Q: The target is a coiled coil domain-containing protein from Cyanophyceae. What chemical problem does its surface pose for a nanobody?

A: The site is mostly helical, with aromatic and aliphatic side chains scattered among charged and amide groups. A binder must cover the greasy patches while satisfying their polar neighbors. Every structure and binding effect here is computed, not measured.

Q: The starting sequences follow, numbered sequentially rather than by an antibody scheme.

Target: MMSTQTSMTSQIKQKSVEQKQAYEAKVKAQFEQLNAQIDELKAKAKQAKAEAAVKYESALEELYARRDATQLKLEELQQAGEDAWMELQSGFEKAWNELAQSFDNALKKLQ

Starting nanobody: QVQLQESGGGLVQAGGSLRLSCAASGNIDSINSMGWYRQAPGKEREFVAAILQDGTTLYADSVKGRFTISRDNAKNTVYLQMNSLKPEDTAVYYCASNTGFYWGQGTQVTVSS

Backbone model:
Amino acid sequence: MMSTQTSMTSQIKQKSVEQKQAYEAKVKAQFEQLNAQIDELKAKAKQAKAEAAVKYESALEELYARRDATQLKLEELQQAGEDAWMELQSGFEKAWNELAQSFDNALKKLQ
Amino acid sequence: QVQLQESGGGLVQAGGSLRLSCAASGNIDSINSMGWYRQAPGKEREFVAAILQDGTTLYADSVKGRFTISRDNAKNTVYLQMNSLKPEDTAVYYCASNTGFYWGQGTQVTVSS
Repeated sequence: MMSTQTSMTSQIKQKSVEQKQAYEAKVKAQFEQLNAQIDELKAKAKQAKAEAAVKYESALEELYARRDATQLKLEELQQAGEDAWMELQSGFEKAWNELAQSFDNALKKLQ
Repeated sequence: QVQLQESGGGLVQAGGSLRLSCAASGNIDSINSMGWYRQAPGKEREFVAAILQDGTTLYADSVKGRFTISRDNAKNTVYLQMNSLKPEDTAVYYCASNTGFYWGQGTQVTVSS
């Protein structure tokens, strides 16, 4: 009885580690892709004429602030233990959604 | 959790047309934008088109004038109408939401010369 419960507890911990690692790998790759899109947007803004570039300044500042906040949430999730990381998921996903909205707003101003 | 399911891919000759569909299900209230990305073999995934929550549409320069994104809110579905297809459009097309947070499985589009 005791060894069966210990084995099940170990299997549950291993699944949680695997779930955390899979989630981290996925969202890190997605964040790298979004960062590449942010870099492309910055390059487009630099090529804009001076009048248009001034329009984008506040939106770009907000975009970078949201990116930095999202990076911090990702680091927090990566450093969390197996028992705590799932509760940090929703905070990361909220930060991502705010970043995505800031990116969309900045992109609208360039189009 | 949001699930995205693409359909409508296939083989078409250059100059032809295809219409892709992406149906969203699950926690759809959390979706703010939807769009399409594509990845050709040996290349990085690239942005194709997006439709924002307010209805604004955005396009990559390579597809402007040929592709049209649209949305049916009653069906929680976005469409990508692809006209004047070129061999360079050959790729796996992925539906994505929230600027790449949620992804579908992809649908193959092959444009033969």

Each variant is compared with the reference, the best design so far. What does L52Y do in the binder's CDR2?

A: The modelled interface deteriorates. Leu52 rests against target Asp104 and Lys108, whereas the tyrosine variant cannot be placed reliably. The ring may be too bulky there.

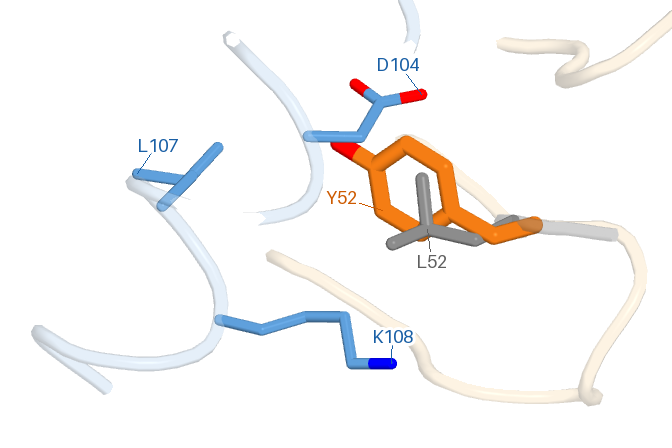
L52Y laid onto the earlier pose near target Asp104, Leu107 and Lys108, with the old side chain gray, the new orange and target residues blue. These views use one predicted model apiece and draw its polar contacts as dashes; only those that persist from model to model count as bonds in the text.

Q: What about D54E, also in CDR2?

A: It underperforms in silico. Asp54 forms a salt bridge with target Lys108. Glutamate keeps the charge but yields no trustworthy pose, so length may matter too.

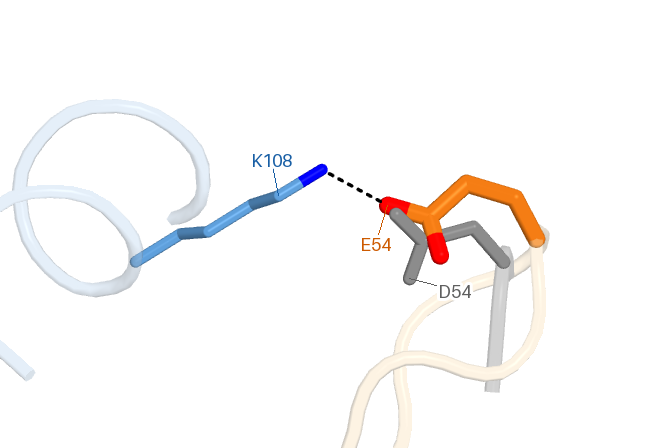
D54E beside target Lys108.

Q: And S33T, in CDR1?

A: This variant is far less likely to bind, by the model. Ser33 only grazes target Asp104, and with threonine the pose becomes uncertain. So faint a contact does not explain the drop.

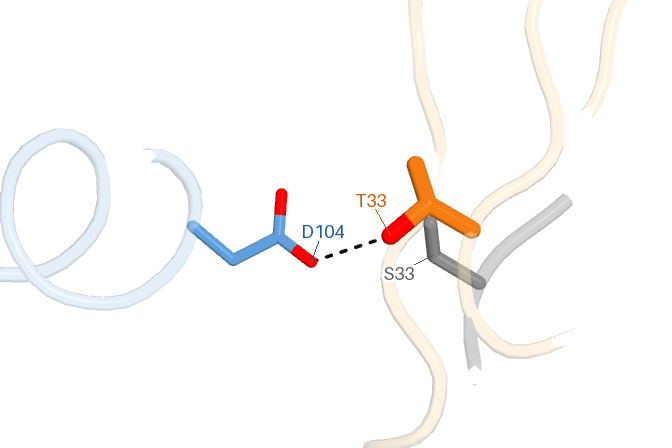
S33T beside target Asp104.

Q: How does S33Q fare together with T99V in CDR3?

A: The modelled interaction gets stronger, and this becomes the reference. The binder's longer Gln33 hydrogen-bonds to target Asp104. Val99 gives up threonine's hydrogen bond to that aspartate but still lies against target Ala100 and Phe103. The polar job seemingly passes to CDR1, leaving a nonpolar group on a nonpolar patch, though neither swap can be credited alone.

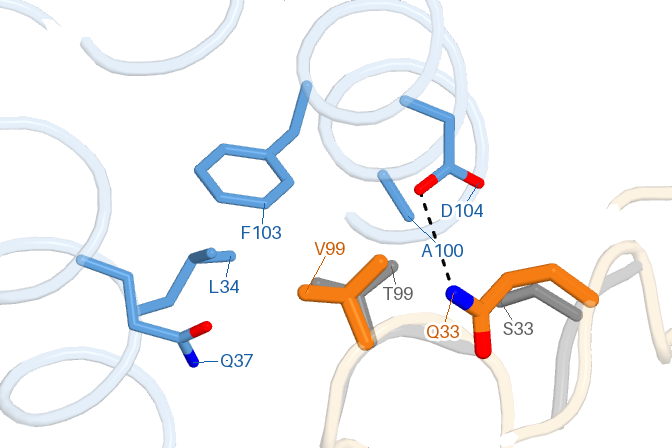
S33Q and T99V with target Ala100, Phe103 and Asp104.

Q: What happens with Y102K, in CDR3?

A: The swap is computed to be unfavorable. Tyr102 brushes target Glu93, while lysine ends up near target Lys26, where like charges probably repel.

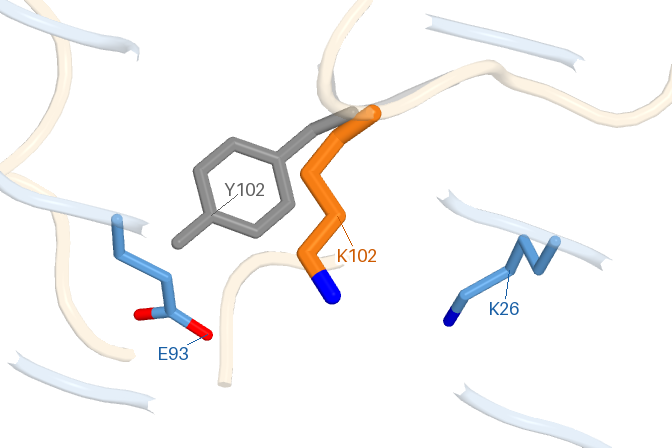
Y102K with target Lys26 and Glu93.

Q: And F101L next door?

A: The modelled interface is essentially unchanged, so the reference stays. Phe101 nestles against target Val27, Phe92, Glu93 and Trp96, with a backbone hydrogen bond to Gln30. Leucine loses Val27 and Phe92 but keeps the rest. Binder Tyr102 gains a hydrogen bond to Glu93, perhaps compensating.

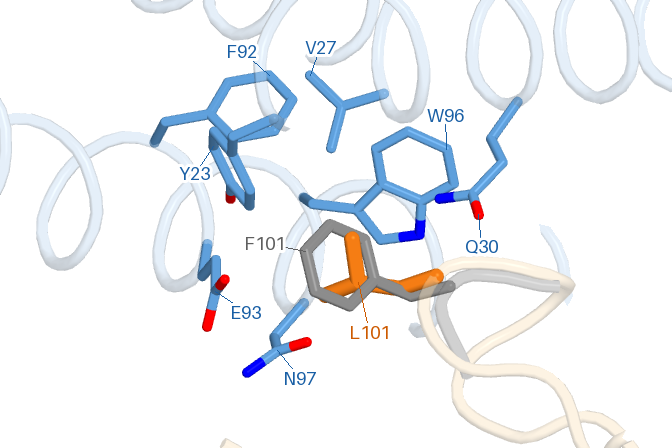
F101L among target Val27, Gln30, Phe92, Glu93 and Trp96.

Q: What does L58G do in CDR2?

A: The modelled interface deteriorates sharply. Leu58 covers target Leu107 and Gln111; with glycine, no dependable pose emerges. Removing the side chain plausibly costs hydrophobic packing and loosens the backbone.

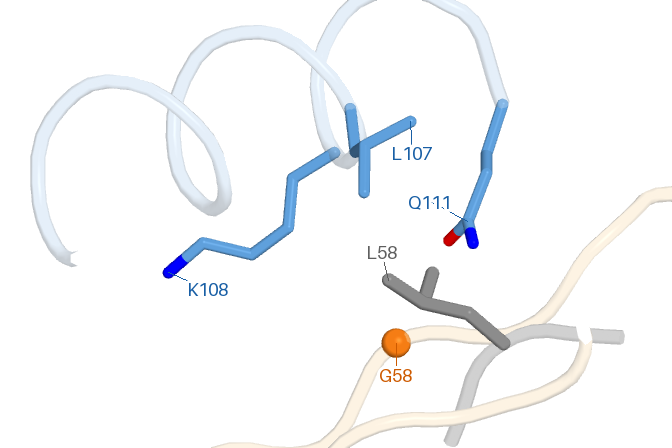
L58G with target Leu107, Lys108 and Gln111.

Q: How about L52I?

A: It outperforms in silico and becomes the reference. Ile52 retains the contact with target Asp104 but leaves Lys108. Elsewhere, binder Gln33 settles against Asp104, framework Phe47 meets target Leu107, and the Tyr59 backbone hydrogen-bonds to target Gln111. Branching nearer the backbone may let the surrounding surface seat better.

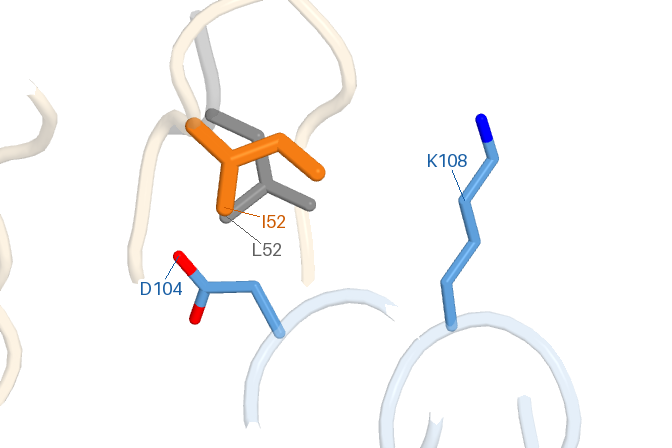
L52I with target Asp104 and Lys108.

Q: What does Y102K do on this reference?

A: The modelled interaction gets much weaker. Lysine again replaces a glancing contact with target Glu93 and approaches target Lys26. Binder Asn32 picks up target Gln101, but binder Phe101 loses target Val27. Repulsion remains a plausible cause.

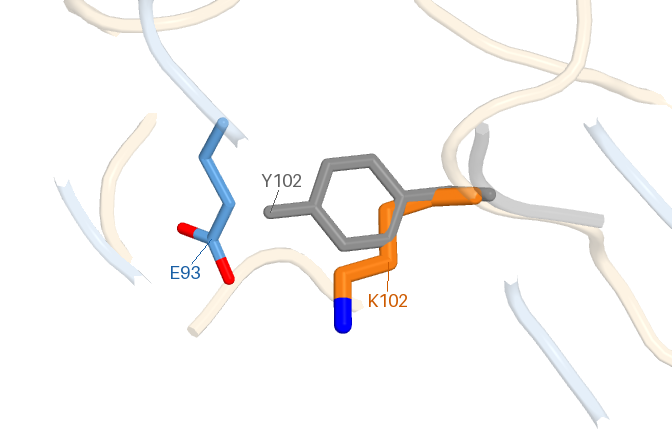
Y102K beside target Glu93.

Q: And Y59R, in CDR2?

A: The variant is about as likely to bind, by the model, and is not adopted. Arginine preserves the hydrogen bond to target Gln111, which comes from the backbone, although framework Lys64 loses its own bond to that residue.

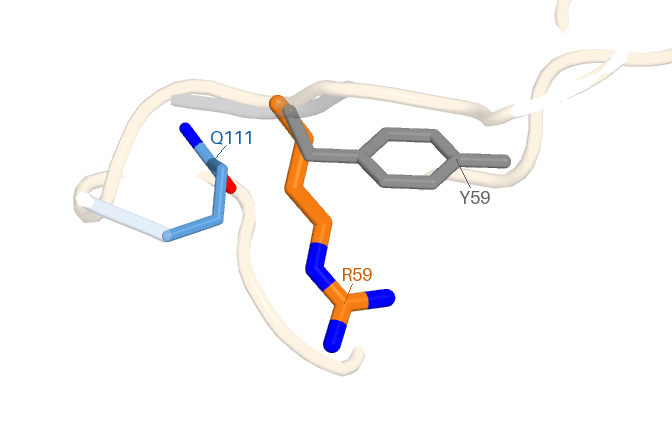
Y59R beside target Gln111.

Q: What about Y59L?

A: It is computed to be strongly unfavorable. Leu59 holds no lasting target contact, so the Gln111 bond goes, and framework Trp103 leaves target Gln30. Tyrosine and arginine, both long and polar-tipped, may support this backbone in a way leucine cannot.

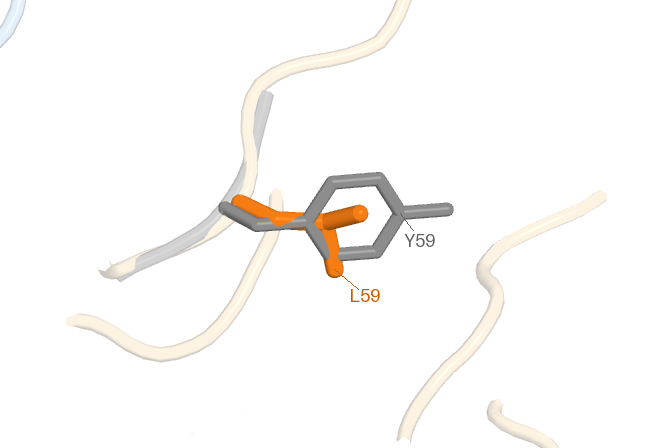
Y59L, with the old binder laid onto the new pose and no target residue close enough to draw.

Q: How does D54Q fare?

A: The modelled interaction gets weaker. Neutral glutamine touches target Lys108 without the salt bridge, and the pose shifts. Binder Gln33 trades packing on target Asp104 for a backbone hydrogen bond there and also bonds to target Gln37. Framework Tyr37 moves its packing from target Gln37 to target Gln33, and Phe47 leaves target Leu107. Aspartate's short, charged side chain may help fix the orientation.

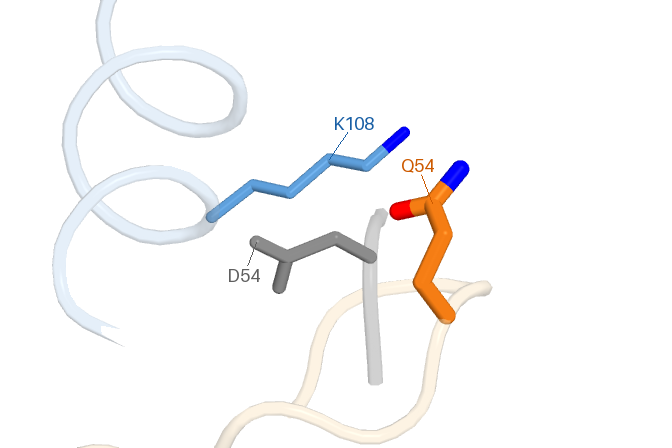
D54Q beside target Lys108, with the old binder laid onto the new pose.

Q: And F101Y?

A: It performs about equally in silico, leaving the reference in place. Tyrosine adds a hydrogen bond to target Tyr23 and loses Val27, keeping phenylalanine's other contacts. Binder Tyr102 also bonds to target Glu93. Such bonds may merely replace those made with water.

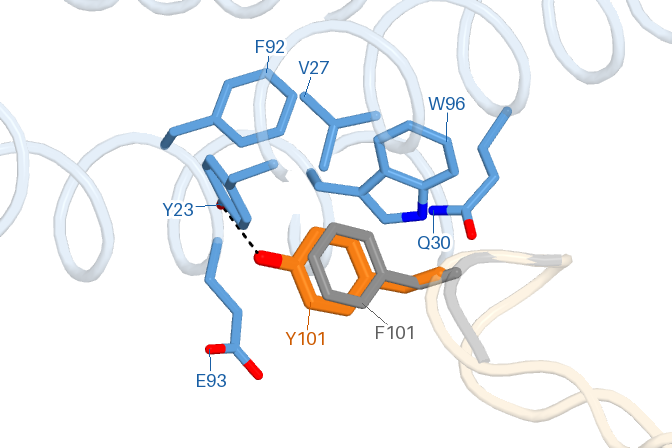
F101Y among target Tyr23, Val27, Phe92, Glu93 and Trp96.

Q: What comes of Q53Y with D54E, both in CDR2?

A: The modelled interface deteriorates badly. Gln53 skims target Gln101, while tyrosine finds no stable partner. Glu54 keeps the salt bridge to target Lys108, and Val99 gains target Leu34. However, Phe47 loses target Leu107, Leu58 loses its contact with Lys108, and Tyr59 loses its Gln111 bond. The salt bridge evidently is not enough, but the blame cannot be divided between the swaps.

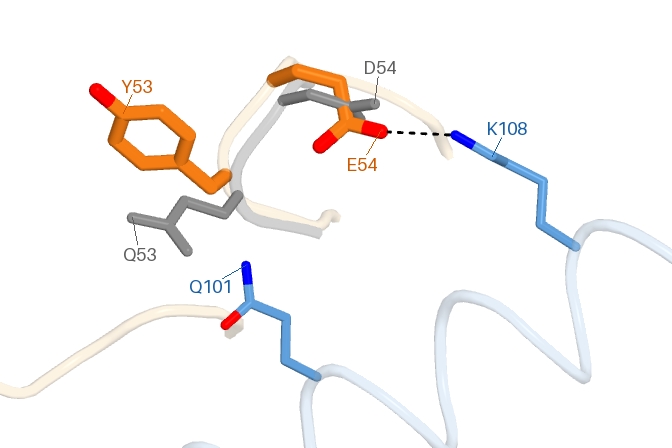
Q53Y and D54E with target Gln101 and Lys108.

Q: And I52V with F101L?

A: The pair underperforms in silico. Val52 touches target Lys108 as well as Asp104. Leu101 again loses target Val27 and Phe92, while Tyr102 bonds to Glu93. Since F101L was roughly neutral earlier, the smaller valine is suspect, but it is not isolated here.

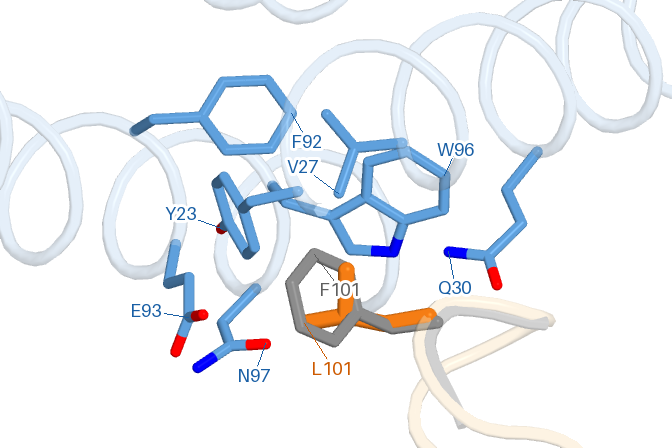
The F101L swap among target Val27, Phe92, Glu93 and Trp96.

Q: What about D54W with L58H?

A: This variant is much less likely to bind, by the model. Asp54 pairs with target Lys108, and Leu58 lies across Leu107, Lys108 and Gln111; once both are replaced, the pose is unreliable. Lost charge, added bulk and a more polar group beside Leu107 could each contribute.

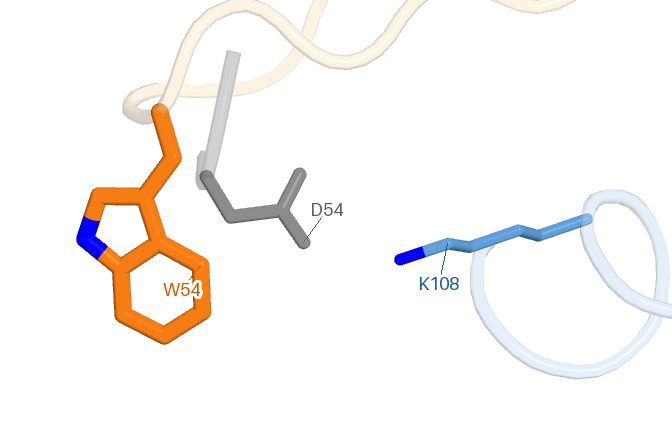
D54W laid onto the earlier pose beside target Lys108.

Q: Which design is best overall?

A: The one carrying S33Q, T99V and L52I. It far outperforms the start in silico, with a confidently predicted interface.

Final nanobody: QVQLQESGGGLVQAGGSLRLSCAASGNIDSINQMGWYRQAPGKEREFVAAIIQDGTTLYADSVKGRFTISRDNAKNTVYLQMNSLKPEDTAVYYCASNVGFYWGQGTQVTVSS

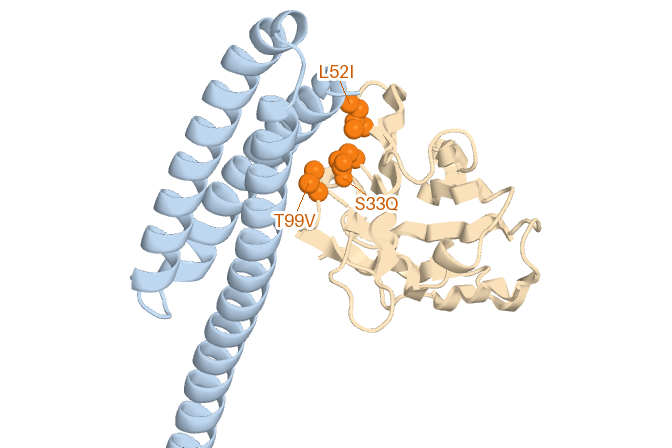
The final complex, with the target pale blue, the binder pale orange and side chains differing from the start as orange spheres.

Q: What does this target want from a binder?

A: Around target Asp104 and Lys108, the predictions favor isoleucine at binder position 52 and aspartate at 54. They also favor glutamine at 33, bonding to Asp104, combined with valine at 99, over target Ala100 and Phe103. Leucine suits position 58, covering target Leu107 alongside Phe47.

Position 101, against target Trp96, accepts phenylalanine, tyrosine or leucine, and position 59 holds target Gln111 with tyrosine or arginine. Binder Asn98 bonds to target Trp96 and Asn97, and Tyr37 to target Gln37, though neither is varied.

The predictions argue against lysine at 102 near target Lys26, threonine at 33, tyrosine at 52, longer side chains at 54, glycine at 58 and leucine at 59.